How can a small helical protein hold a surface that is partly charged and partly greasy? The site on Prefoldin subunit beta poses this problem. A helix rich in glutamates lies beside strands carrying aromatic and other nonpolar side chains, and the strand backbone offers hydrogen-bonding groups of its own. All structures and effects on binding described here are computed predictions, not measurements.

The target sequence: MDSETNKQIEEMQVLEHHLQTLLNQKQVVQIELNEIENALSELKNSDDEVYKFLSGIMIRSDKKTLNKELGERKKIAEMKIYSIEKQEKLIEGKSAELKKEINESVSKNKK

The starting binder, a 75-residue miniprotein: SLQLLQSLQQRLPSTQRQANVVAIKIGRVRSSGGDDGDDDDEERRLERSLRELAARIRSQRQQIVQVRREMAAAA

Predicted starting complex, target first:
Amino acid sequence: MDSETNKQIEEMQVLEHHLQTLLNQKQVVQIELNEIENALSELKNSDDEVYKFLSGIMIRSDKKTLNKELGERKKIAEMKIYSIEKQEKLIEGKSAELKKEINESVSKNKK
Amino acid sequence: SLQLLQSLQQRLPSTQRQANVVAIKIGRVRSSGGDDGDDDDEERRLERSLRELAARIRSQRQQIVQVRREMAAAA
């Protein structure tokens, strides 16, 4: 194969690695979001006095304060997922374009 | 190694969030009036779960401290 096609294939491998990194990062944030939503669901059914776990002990806390903190963390996690998904879409587009170029290059050089 | 530190730094917050979910559940079970043995059994199960999560948090924190010391000594 010619040198240009080999460079394009290497670039494709870089894009695939980047996409895999983003997918891994998204999985971590999805787990965080799920755990935040579980906490919010439990809190919804709780009385005004709630408990949180801090430094190895249960500490009494306030439902309104904890709801606000968890709601803010939920929004941040959702924004992270949105940002990752935008980056994924960009890389998928670059990968599709590069794949098309490689196929064209292979067709020209096939004999 | 750096990979171990990165893994621990992801897992510790997750374990802490899980412990907070369990703490909220324990509060709910205690607040529902403690009617009978079913609530008592559930509370005991949740308290065991919280103790296990607490031990895991302590272990993860100790491992982070140890890994950071090893990385500093290698630098």

The binder's first helix runs along the site, meeting the target's Glu35 and Glu42 with arginines, while its second helix helps cover the target's Phe53 and Met58. Edits always refer to the binder. Each round is compared with the working design, initially this starting sequence, and its edits are kept only if they improve on it.

Problem: In the first round, what does A19M do to a first-helix alanine resting against the target's Phe53?

Solution: Predicted binding is sharply reduced, and the edit is dropped. The variant cannot be placed reliably on the target. Methionine suits aromatic rings chemically, but this spot may have no room for it.

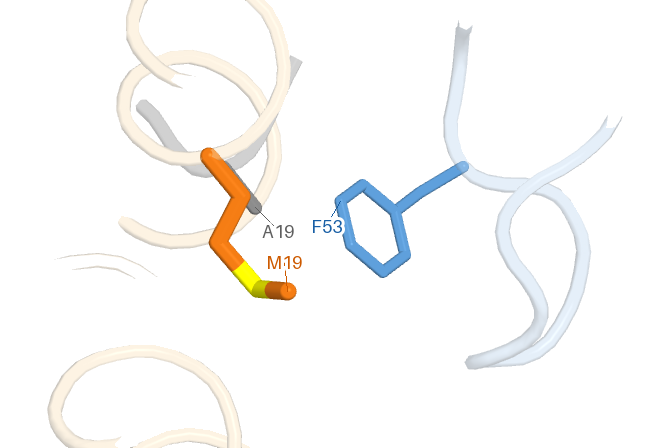
A19M beside the target's Phe53, with the old side chain gray, the new one orange and target residues blue. Each close-up shows one of several predicted models, with close polar atoms joined by dashes; the description keeps to bonds found in a majority of the models.

Problem: How do I24P, I26L and I57V fare together?

Solution: They underperform badly in silico, leaving no dependable binding geometry. The binder's Ile24 lies against the target's Ala39, Glu42 and Leu43, its Ile26 against Met58, and its Ile57 against Phe53. A helix-breaking proline is the natural suspect, although its effect is not isolated.

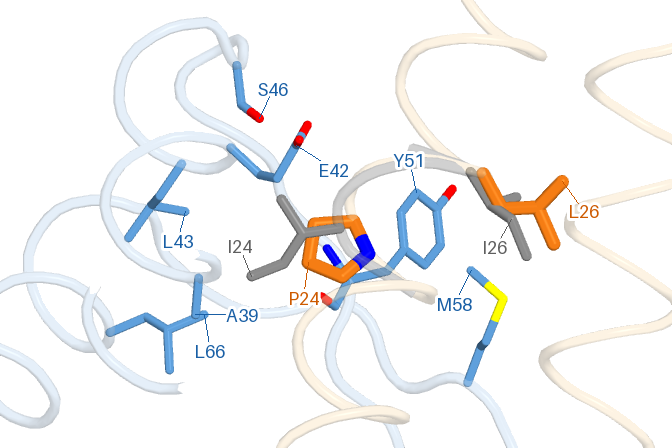
I24P and I26L overlaid on the earlier pose, near target residues including Ala39, Glu42, Leu43 and Met58.

Problem: What follows from A74S, at the end of the second helix?

Solution: Predicted binding is unchanged, so alanine stays. Neither side chain steadily touches the target. Elsewhere, the binder's Ser31 settles against the target's Asp47 without evident benefit.

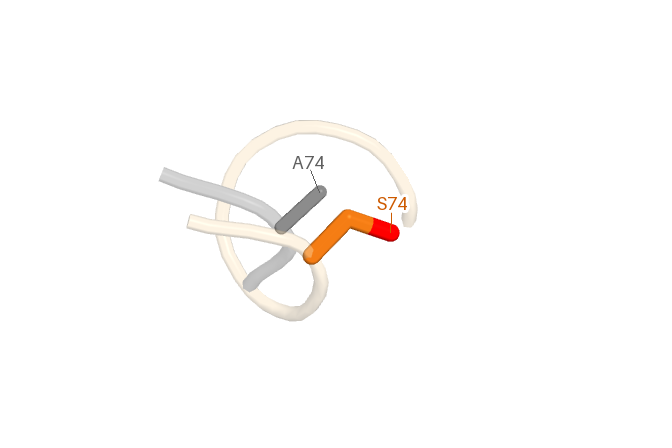
A74S, with the old binder overlaid on the new pose and no target residue close enough to draw.

Problem: The binder's Ala54 meets the target's Phe53 from the second helix. What does A54F bring?

Solution: It is predicted to weaken binding severely. Aromatic rings can pack well together, but no trustworthy complex emerges here, perhaps because a broad, rigid ring cannot fit where the methyl group sits.

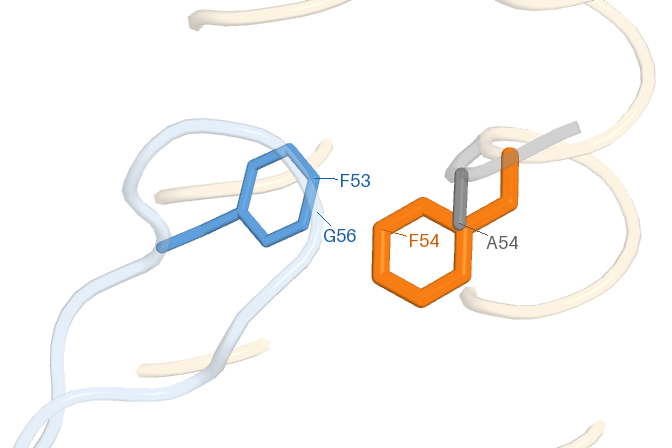
A54F near the target's Phe53 and Gly56.

Problem: What happens when I57A shortens another second-helix side chain touching the target's Phe53?

Solution: The variant performs about equally in silico and is not kept. Alanine no longer reaches the ring, while the binder's Asn20 gains contact with the target's Lys52. The isoleucine's contact seems dispensable in this design.

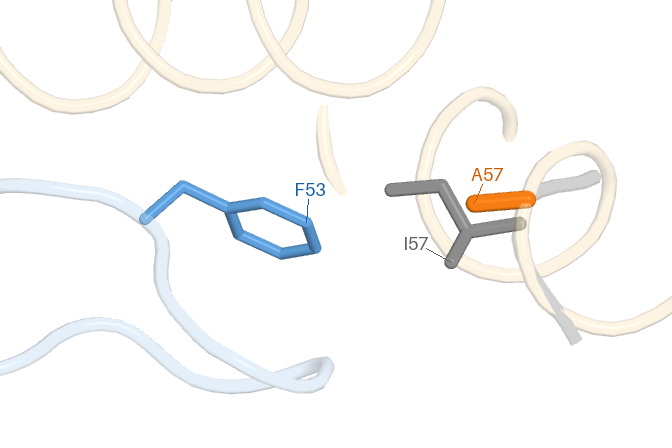
I57A beside the target's Phe53.

Problem: How does the first helix respond to R17Y, V21I and R28H?

Solution: Predicted binding falls steeply, and the binder's placement becomes uncertain. Its Arg17 and Arg28 form salt bridges with the target's Glu35 and Glu42 respectively, and its Val21 fits against Asn38 and Ala39. Lost charge pairing or added bulk could be responsible, but the edits cannot be separated.

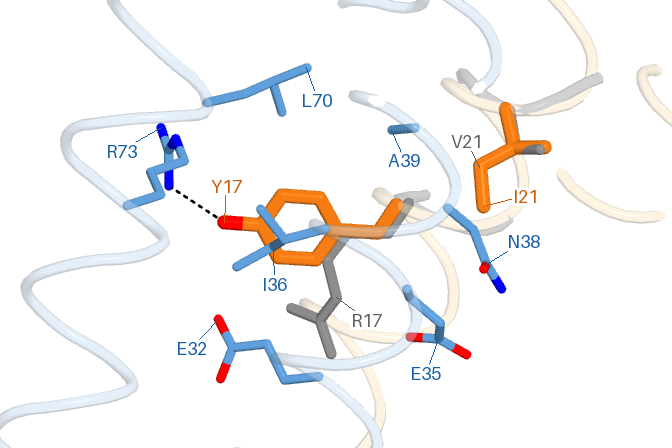
R17Y and V21I near target residues including Glu32, Glu35, Asn38 and Ala39.

Problem: What is the effect of I24Y, R28M and L50I?

Solution: This set underperforms by a wide margin in silico, with no credible docking arrangement. It puts a large ring where the binder's Ile24 meets the target's Ala39 and Leu43, removes the charge facing Glu42, and reshapes the side chain covering Phe53 and Met58. Any of these might contribute.

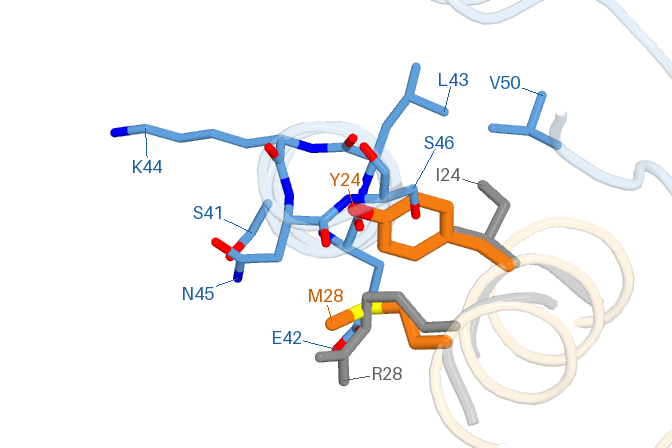
I24Y and R28M overlaid on the earlier pose, near target residues including Glu42, Leu43, Asn45 and Ser46.

Problem: The binder's Asn20 hydrogen-bonds to the backbone of the target's Phe53. What does N20Q, one carbon longer, do?

Solution: It outperforms the working design in silico and is carried forward. Glutamine keeps that bond, adds one to the backbone of the target's Tyr51, and lies against Lys52 and Leu66. The extra reach probably lets the amide pair more fully with the strand. The binder's Arg30 now also touches and hydrogen-bonds to Tyr51, its Ala23 shifts from Lys52 to Tyr51, and its Ala54 slips away from Phe53.

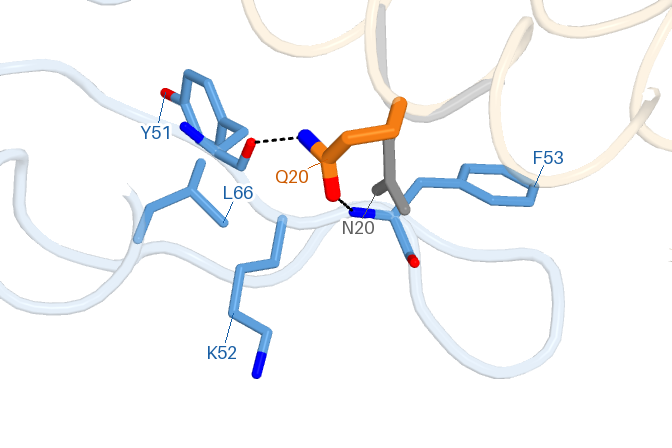
N20Q with the target's Tyr51, Lys52, Phe53 and Leu66.

Problem: What comes of adding Q10A, R28Q and A54Q?

Solution: Predicted binding is improved, and all three join the working design. The binder's Ala10 touches the target's Val28, as glutamine did. Its Gln28 trades the salt bridge with Glu42 for hydrogen bonds to that residue's backbone and to Ser46. Its Gln54 reaches Phe53 and bonds to the backbone of Gly56, suggesting that a flexible polar chain fits where phenylalanine did not. The binder's Gln20 also gains packing against Phe53, while its Ser31 loses a hydrogen bond to Asp47. The credit cannot be divided among the edits.

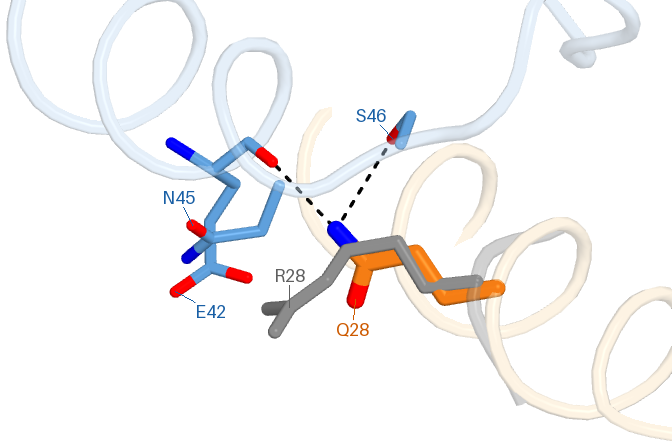
R28Q with the target's Glu42, Asn45 and Ser46.

Problem: How do G34D in the loop and D40K and Q62R in the second helix affect the design?

Solution: Predicted binding holds level, and the edits are set aside. None of these positions has lasting contact with the target before or after, which probably explains why their charges matter little.

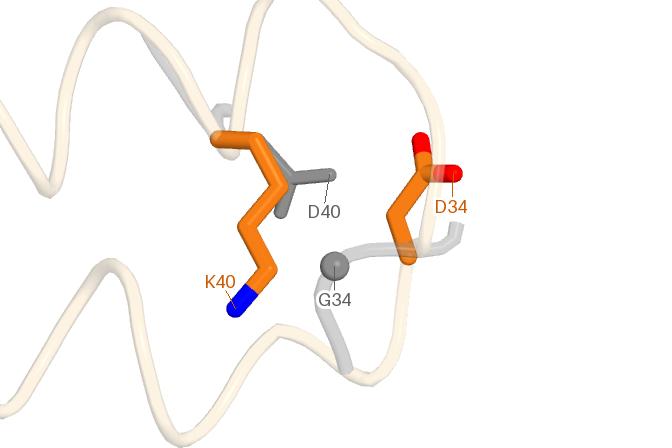
G34D and D40K, with no target residue close enough to draw.

Problem: What about V65A, R68E and A75Q, toward the binder's C-terminus?

Solution: The variant neither gains nor loses appreciably in silico, and the working design stands. Old and new side chains alike stay off the interface, including the one whose charge is reversed.

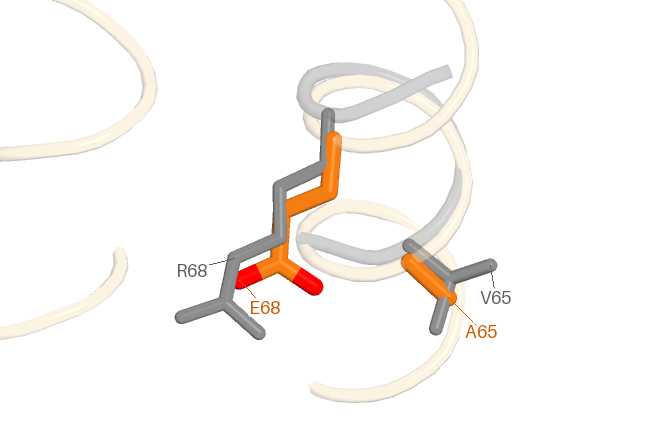
V65A and R68E, with no target residue near enough to show.

Problem: What results from combining K25R, S31D and I57A?

Solution: The combination is predicted to weaken binding greatly and gives no reliable complex. The binder's Lys25 rests on the target's Glu42, its Ser31 on Asp47, and its Ile57 on Phe53. An aspartate facing Asp47 could be repelled. I57A alone was neutral, but on an earlier design, so none of the three is cleared.

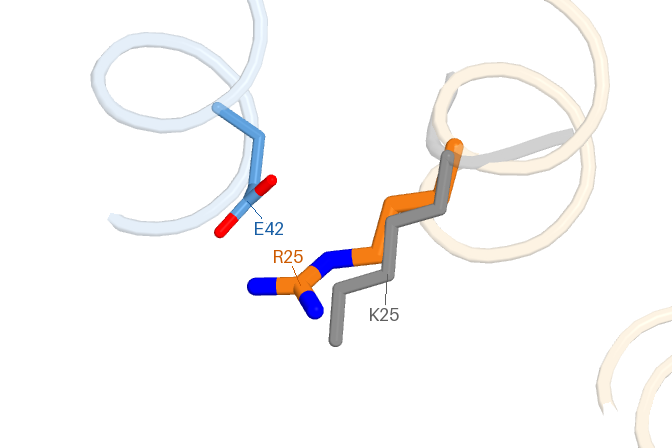
K25R overlaid on the earlier pose, beside the target's Glu42.

Problem: How do S14Y, A23G and Q28K play out along the first helix?

Solution: Predicted binding drops heavily, with no convincing placement. The binder's Ser14 hydrogen-bonds to the target's Glu35, its Ala23 nestles against Tyr51 and Met58, and its Gln28 bonds to Ser46 and the Glu42 backbone. Tyrosine may crowd, glycine may loosen the helix, and lysine lacks the amide, but their individual effects are unknown.

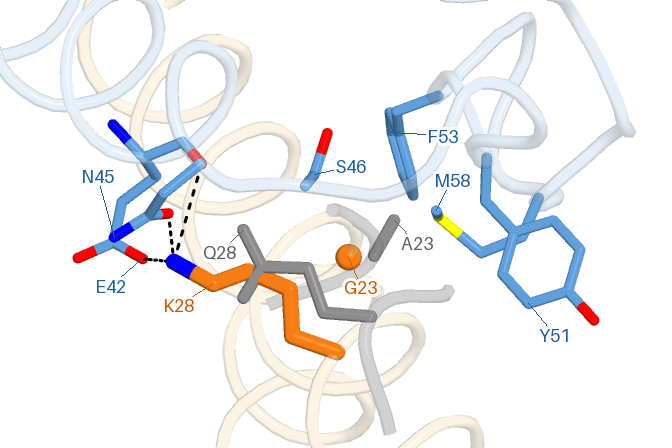
Q28K and A23G near target residues including Glu42, Ser46, Tyr51 and Met58.

Problem: What do the aromatic edits A19F, I26Y and G27F do opposite the target's strands?

Solution: They underperform drastically in silico, and the binding geometry becomes unreliable. The binder's Ala19 touches the target's Phe53, its Ile26 touches Met58, and its Gly27 just grazes Tyr51. Crowding is plausible and would agree with A19M, though no single ring can be blamed.

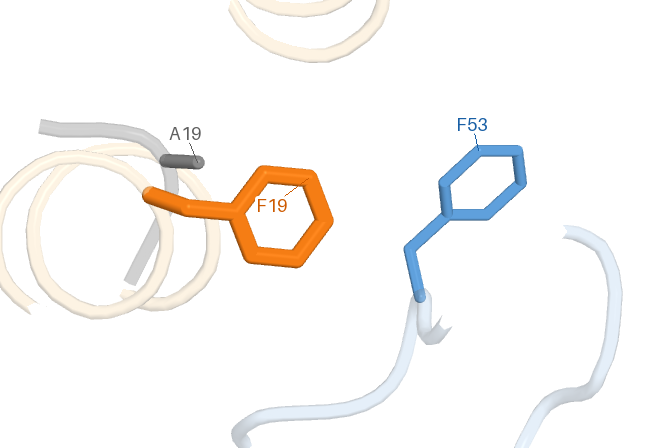
A19F beside the target's Phe53.

Problem: What does R61K do in the second helix?

Solution: Predicted binding is essentially the same, and arginine remains. The charge is preserved, and neither residue keeps contact with the target.

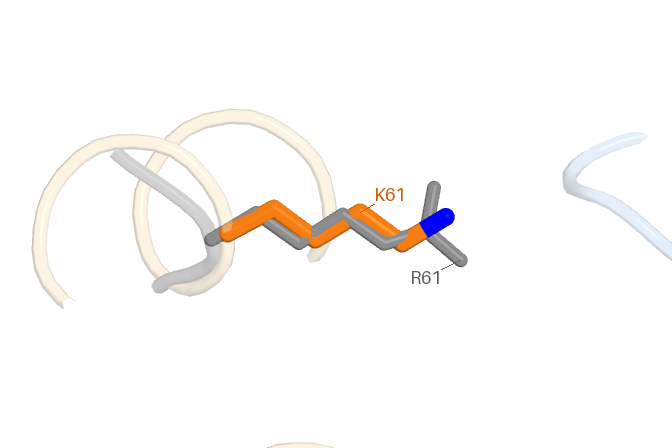
R61K, with no target residue close enough to draw.

Problem: How does Q16E fare near the target's Phe53?

Solution: It matches the working design in silico and is not adopted. Both side chains only brush the ring, so the new charge probably has little to disturb.

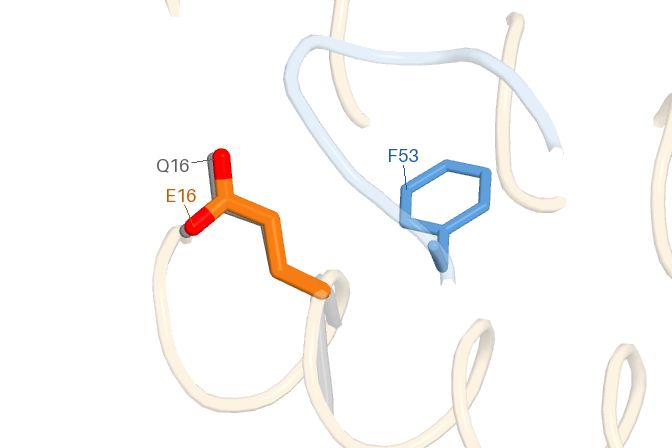
Q16E near the target's Phe53.

Problem: What happens when D39A removes a charge early in the second helix?

Solution: Predicted binding scarcely moves, so aspartate stays. The position makes no sustained target contact with either residue.

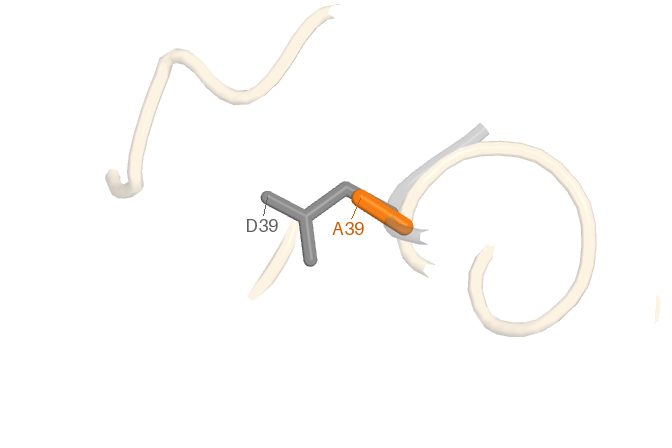
D39A, with no target residue near enough to show.

Problem: What does A19S, a hydroxyl added opposite the target's Phe53, do?

Solution: It is predicted to weaken binding markedly, and no dependable complex forms. Serine is small, so bulk alone cannot explain this position. Together with A19M, the result suggests a tight, nonpolar spot that suits a methyl group. Serine's lower helix propensity may also matter.

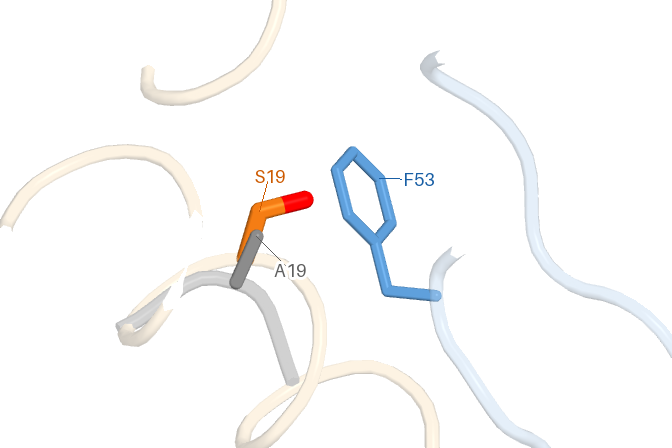
A19S overlaid on the earlier pose, beside the target's Phe53.

Problem: The binder's Arg17 now forms salt bridges with the target's Glu32 and Glu35. What does R17K do?

Solution: Predicted binding is greatly reduced, and arginine is retained. Lysine still pairs with Glu32 and touches Glu35 and Ile36, but it loses the Glu35 salt bridge and approaches the target's positively charged Arg73. The binder's Ser14 also loses its hydrogen bond to Glu35, and new contacts elsewhere evidently do not compensate. Arginine's broad guanidinium group probably spans the glutamates in a way lysine cannot.

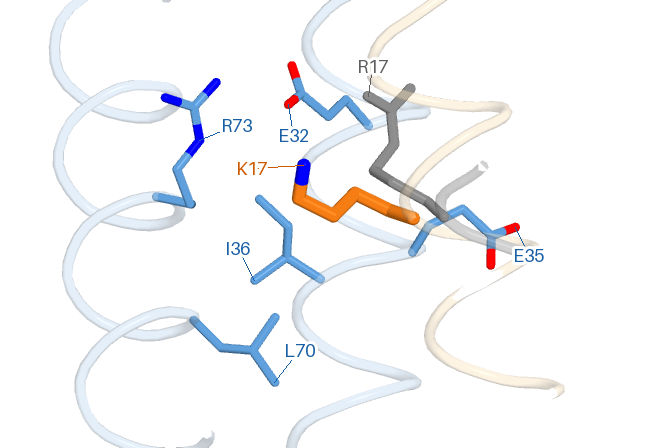
R17K with the target's Glu32, Glu35, Ile36, Leu70 and Arg73.

The best design overall carries N20Q, Q10A, R28Q and A54Q. It far outperforms the start in silico, and its interface is predicted with confidence.

The final sequence: SLQLLQSLQARLPSTQRQAQVVAIKIGQVRSSGGDDGDDDDEERRLERSLRELQARIRSQRQQIVQVRREMAAAA

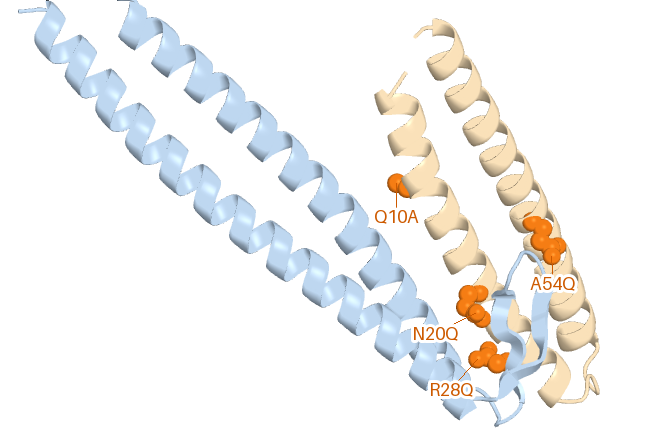
The final complex, with the target pale blue, the binder pale orange and side chains that differ from the start as orange spheres.

What does this target want from a binder? The predictions favor arginine at binder position 17, facing the target's Glu32 and Glu35, glutamine at 20 to pair with the backbone of Tyr51 and Phe53, and alanine at 19 against Phe53. These have the clearest support, from single edits. Glutamines at binder positions 28 and 54, bonding to the target's backbone, are favored as a group with Ala10.

Around these, the modelled interface uses the binder's compact nonpolar Val21, Ala23, Ile24, Ile26 and Leu50, with hydrogen bonds from its Ser14 and Arg30, although none was tested alone. The predictions disfavor lysine at 17, larger or polar residues at 19, and phenylalanine at 54. Combined edits also caution, less firmly, against new aromatic rings or helix breakers along the contact face and an acid opposite the target's Asp47. The edits tried away from the interface leave predicted binding about the same.